# A minibinder against osmotically inducible protein C

The binder covers a mostly helical surface of bacterial osmotically inducible protein C, where a hydrophobic patch lies beside a basic edge. The structures and binding changes described here all come from a computational model's assessment of predicted interfaces, not from measurement.

Target sequence: MARATAHIGTDTYATTLHVAGRTLMSDEPVANGGQNAGLAPYDFLLSALASCTAITLRMYANHKGWPVTSIDVALHFYRDGEKEVIDRVVTIEGDLSADQHERLLQVTERTPVTKTLKQGLTITTTLESATR

Starting binder, 86 residues: DYERALRLLERLIRIADRPDDYAQRRYRRQERRVRRRGIRPADDPVARRLAAEANHAEDIANTFFLMYVSALMIGSAPPVILALLQ

Backbone model:
């Protein structure tokens, strides 16, 4: 199961993340009042989707024994009116038939993080005071 | 139970892969046959039935594979798979 923590003090907006035994930095670009000391929050969101897409497709290709030599995922997050949109472009290198490409497209649409983002989540929140 | 659920999913994937491969090959043979006769597969009742069977078999196989990948990445098994272990 995945667990993560974040700590930010009074500086704007360098944030220390601890996840999976690793330490990462988050911040905002200077144009948004940050110091660009790490990835912005939506950079992490896109990275989760990109890595899940690439890994799931590699697992699928290995399972089928298909000669996929590389998988590249390009993502663009933006607003289109009231909607939030992610355009995903997947480039697959390998000697594959048209049917194999279509099968990979179908798998791409159903990767775990894709499913989580499309269906949404229950998020529960508790606010606690540190009075000491 | 997590490790048992992963092993069950691996087995289900293998069980589903064989009918999927068979259904895809049957459809592709009929598709080639009707195209050689100048007929679109969408207009041939046999090709339409075989396409539906192939799509169904594909959906089953892909569903188990994606359940497996999801269980790996999340670190917990889908409830329906845990229920089958009981």

Binder helix 2 lays F65, V69 and M73 across the patch, which includes target I55, T56, M59 and P112. Acidic residues on helices 1 and 2 face target K64, R103 and R110. Each variant is built on the running best and compared with it.

## The patch and the target's N terminus

The first variant combines S70A and S76E. Binder S70 rests against target P112, while S76, in a loop, grazes target M1. Once both are introduced, the binder is predicted to bind more tightly. A70 keeps the P112 contact and E76 lies against M1. Alanine suits a helix and a nonpolar neighbour, and glutamate reaches farther than serine, but neither can be credited separately. Both are carried forward.

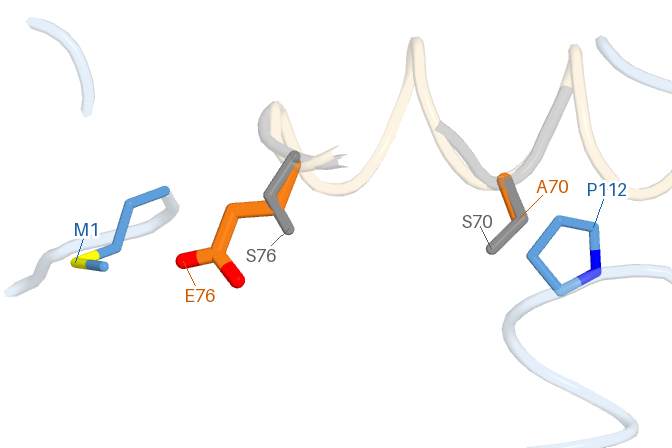
S70A and S76E beside target M1 and P112, with old side chains gray, new ones orange and target residues blue. The close-ups each come from a single predicted structure, whose polar contacts are dashed; the text follows the consensus of the predictions, so the two can differ.

E76L replaces the glutamate lying against target M1. According to the prediction, this variant binds far worse than the running best. L76 finds no lasting contact. Leucine might seem a natural partner for methionine, but this loop position may prefer a polar side chain. E76 stays.

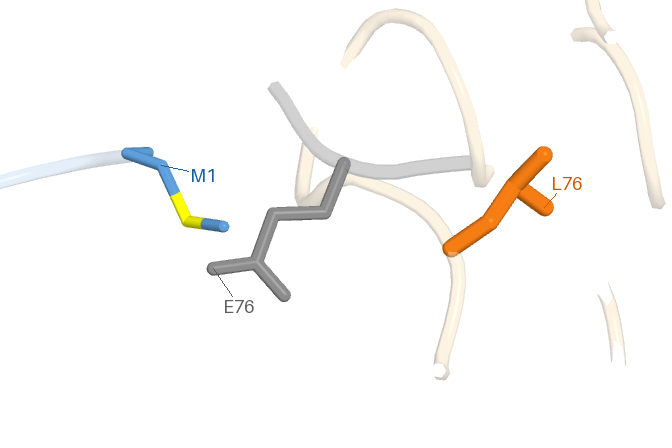
E76L near target M1.

## The basic edge

D20E and E76R alter the binder's salt bridge to target R103 and its contact with M1. Predicted binding with the pair holds. E20 bridges to target K64, and R76 still touches M1, so that contact does not require a negative charge. Binder E58 also engages target Y60 and K64, while D59 moves from R110 to R103. The charges seem to trade partners without net benefit, and neither substitution is kept.

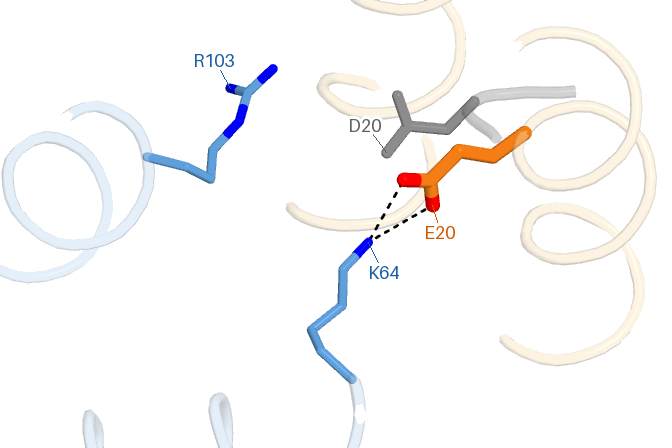
D20E with target K64 and R103.

N62D changes a helix 2 asparagine that hydrogen-bonds to target Y60. The model says it strengthens the interface. D62 retains the hydrogen bond, sits against Y60 and adds a salt bridge to target R103. Binder E58 gains K64, D59 switches from R110 to R103, and D20 releases R103. Aspartate probably succeeds by adding a complementary charge with almost no change in shape. This variant becomes the running best.

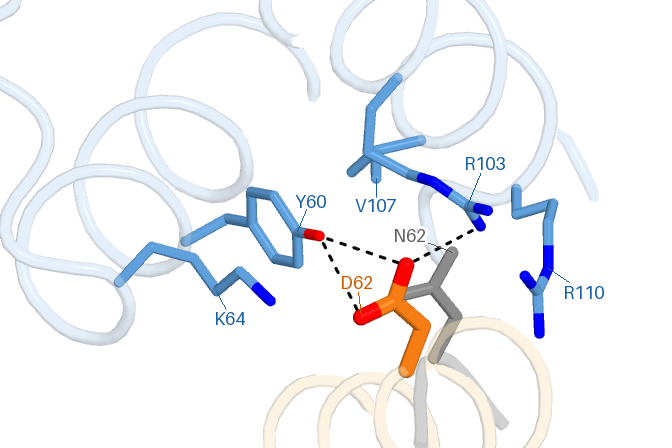
N62D among target Y60, K64, R103, V107 and R110.

## The polar rim and outlying positions

A5G removes a methyl group from a helix 1 position with no regular target contact. It has no appreciable effect on predicted binding. Glycine is equally out of reach, and its usual cost to a helix is not apparent here. A5 stays.

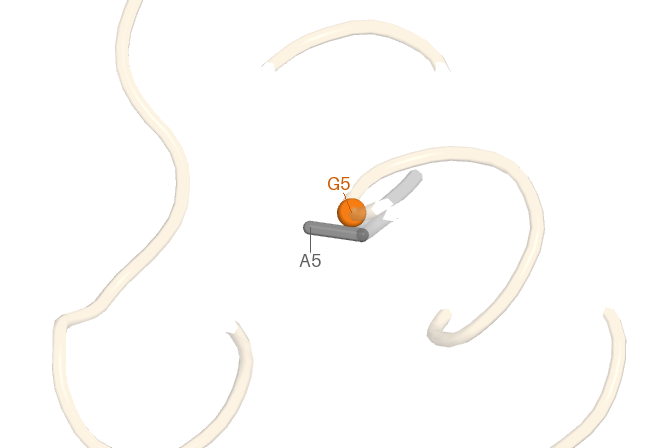
A5G, with no target residue close enough to draw.

E58D shortens the acid that bridges target K64 and R103, and L66H replaces the leucine lying along target R110. Once these are introduced, the binder becomes a weaker one in the model. D58 keeps its bridges and H66 touches V107 as well as R110, but binder T63 loses its hydrogen bond to R110. A polar ring may suit the arginine's aliphatic stem less well than leucine, or the shorter acid may be strained. Both are set aside.

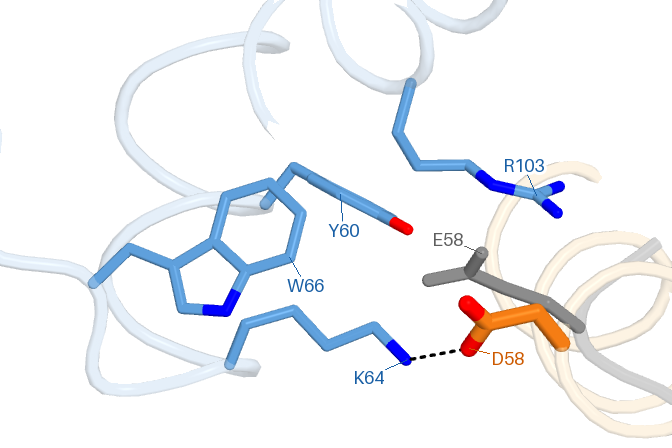
E58D with target Y60, K64, W66 and R103.

D20L replaces an aspartate now paired with target K64. According to the prediction, the variant binds about as well as the running best. L20 only brushes K64. The lost bridge seems dispensable, perhaps because binder E58 also serves that lysine. D20 is retained.

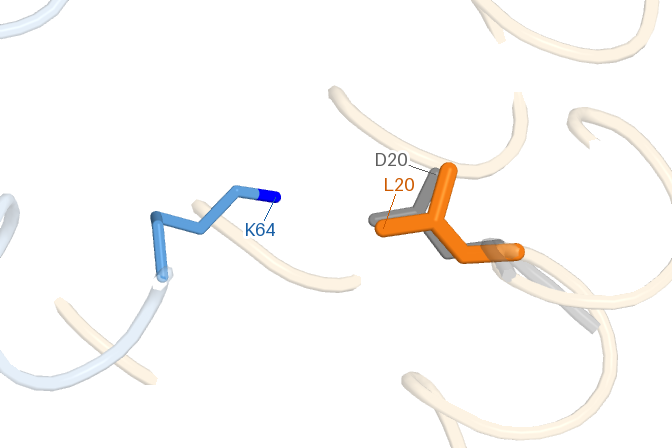
D20L beside target K64.

A42E adds a charge at a binder loop position that does not engage the target. Computed binding with A42E holds. The glutamate finds no partner, which probably explains the indifference, and it is not adopted.

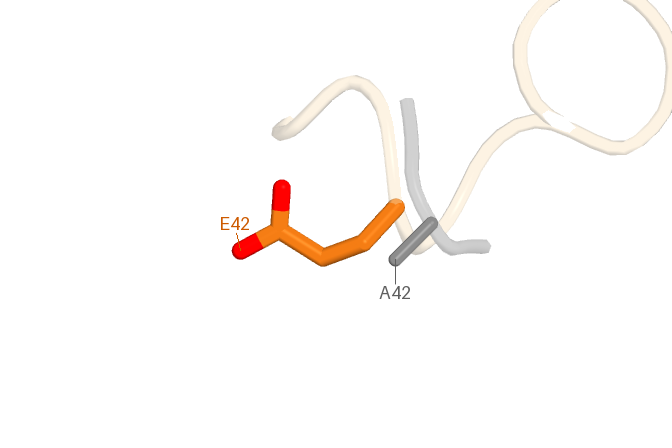
A42E, with no target residue within drawing range.

The next variant pairs D20L with D21A. Binder D20 bridges to target K64, whereas D21 has no persistent contact in the running best. The model says the pair leaves the interface about as strong. L20 skims K64 and A21 stays clear, suggesting that neither helix 1 acid is essential. The running best is unchanged.

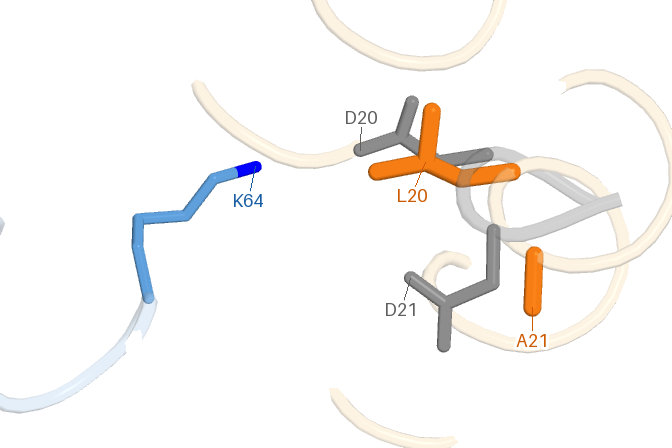
D20L and D21A near target K64.

D1S changes the binder's first residue, which has no stable partner on the target. It has essentially no effect on expected binding. Serine also stays off the interface and is not carried forward.

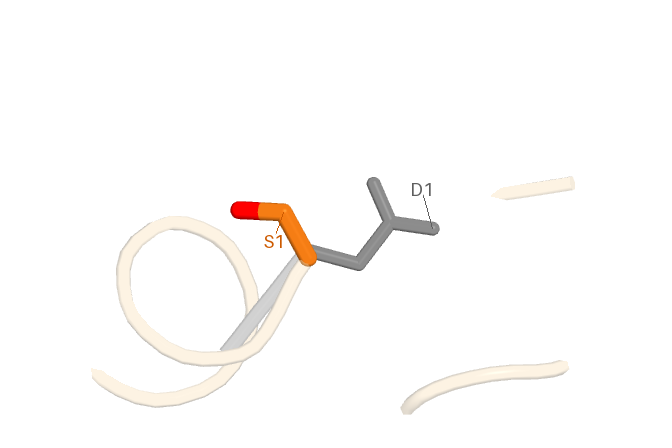
D1S, with no target residue nearby to draw.

## Helix 2 and its surroundings

V69M replaces the valine seated among target T56, M59 and P112. Once it is introduced, the binder is predicted to bind more weakly. M69 keeps T56 and M59 but loses P112, and new contacts from binder G75 and E76 to target M1 do not compensate. The site appears to fit a compact side chain better than a long one. V69 stays.

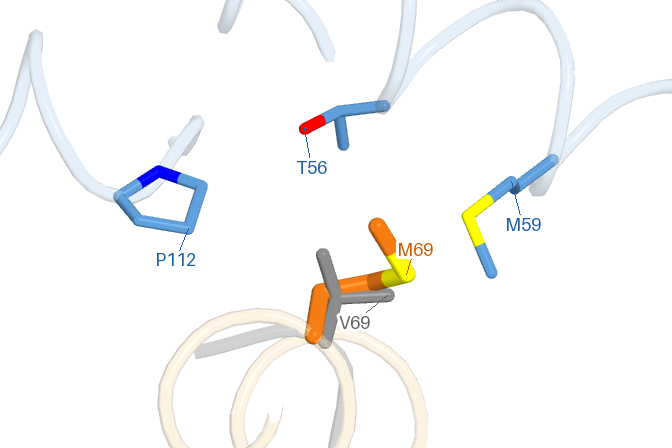
V69M among target T56, M59 and P112.

A5G returns with E10R, both at helix 1 positions that leave the target untouched. According to the prediction, this variant binds much like the running best. Neither new residue reaches the target, so even a charge reversal seems to go unnoticed. Neither is kept.

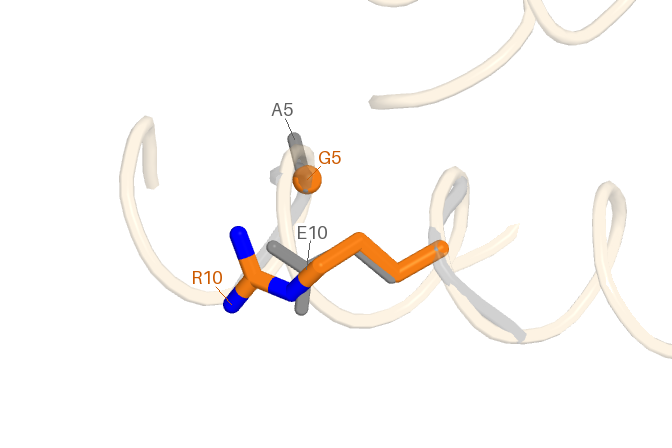
A5G and E10R, with no target residue close enough to show.

A70K puts a long, charged residue where alanine meets target P112. Modelled binding with A70K holds. K70 preserves that contact, plausibly through its aliphatic stem, with the amine free to face solvent. The position evidently has room to spare, but A70 is retained.

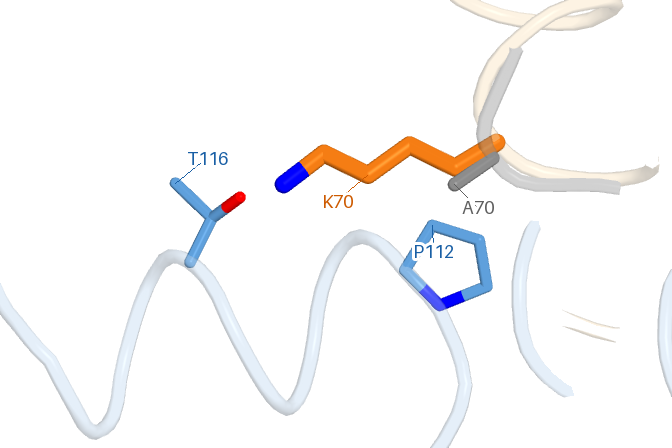
A70K with target P112 and T116.

D59P replaces a helix 2 aspartate bridged to target R103. The model says it greatly weakens the interface. P59 merely grazes target R110, and binder E58 loses K64, although D20 regains R103. Besides removing a charge, proline lacks the backbone hydrogen a helix needs and probably distorts this stretch. D59 stays.

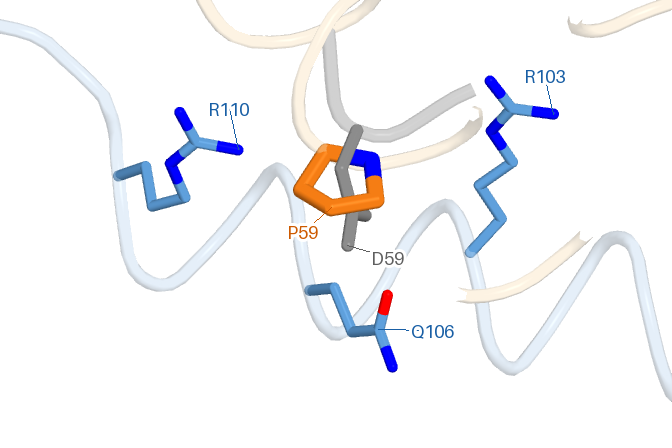
D59P near target R103, Q106 and R110.

D59Y and D62H replace acids that both bridge to target R103, with D62 also bonding to Y60. Together they weaken predicted binding. Y59 lies against target R110, with a hydrogen bond involving the backbone, while H62 keeps Y60 and reaches V107. Binder D20 shifts to R103, D21 takes up K64, and E58 loses it. The new packing apparently cannot replace the charge pairing, though the substitutions' separate effects are unknown. Both are dropped.

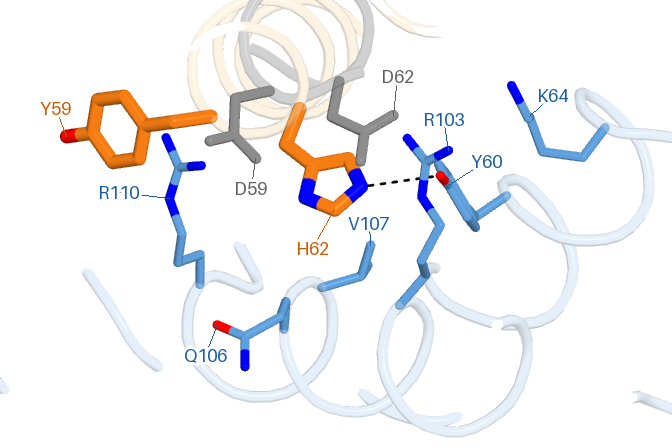
D59Y and D62H with target Y60, K64, R103, Q106, V107 and R110.

D1S is next combined with P19A in helix 1, and neither original residue holds a target contact. Once they are introduced, the computed binding is neither tighter nor weaker. Both positions remain off the interface, and a new hydrogen bond from binder N55 to target R103 brings no evident gain. The running best stands.

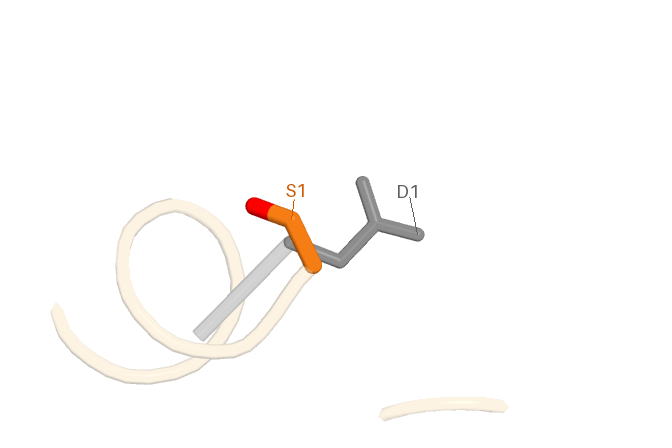
D1S, with no target residue in range.

V69W and G75L enlarge the valine among target T56, M59 and P112 and a loop glycine that skims M1. According to the prediction, this variant binds far worse than the running best. W69 keeps the valine's partners, adds I55 and hydrogen-bonds to T56, and L75 meets M1, but binder M73 loses I55. Tryptophan may crowd its neighbour, consistent with V69M, although the loop may also need its flexible glycine. Neither is kept.

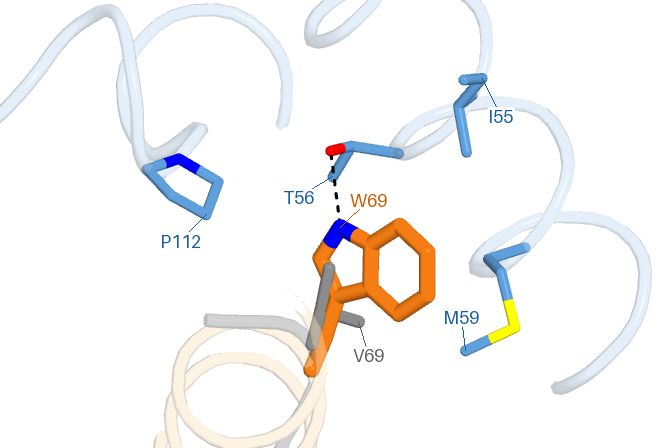
V69W among target I55, T56, M59 and P112.

## The whole interface

The best design overall carries N62D, S70A and S76E. It is predicted to bind far better than the start, with a confidently modelled interface.

Final binder: DYERALRLLERLIRIADRPDDYAQRRYRRQERRVRRRGIRPADDPVARRLAAEANHAEDIADTFFLMYVAALMIGEAPPVILALLQ

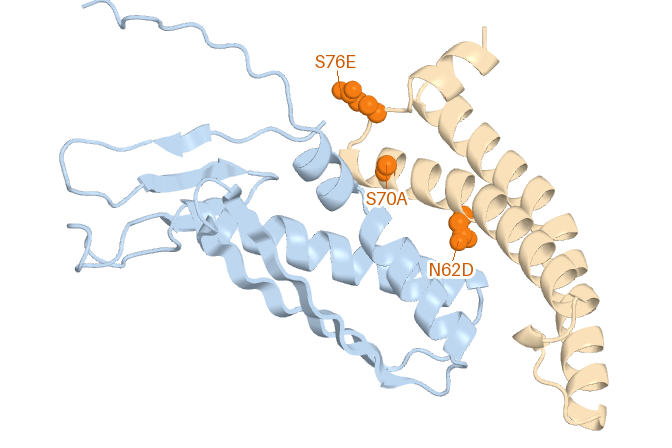
The final complex, with the target pale blue, the binder pale orange and side chains that differ from the start as orange spheres.

The predictions favor a close hydrophobic fit along binder helix 2, with compact V69 among target T56, M59 and P112. F65 and M73 flank it, though neither was varied. Position 70 accepts alanine or lysine against P112. Position 76 appears to suit a long polar residue, even though its M1 contact does not persist in the final model.

At the basic edge, the predictions favor E58, D59 and D62 gathered around target R103, with E58 also reaching K64 and D62 bonding to Y60. Binder T63 and L66 hold R110. The helix 1 acids at 20 and 21 and the outlying positions tested matter little. The changes to avoid, by these predictions, are proline at 59, leucine at 76, larger residues at 69, the E58D and L66H combination, and trading the acids at 59 and 62 for rings.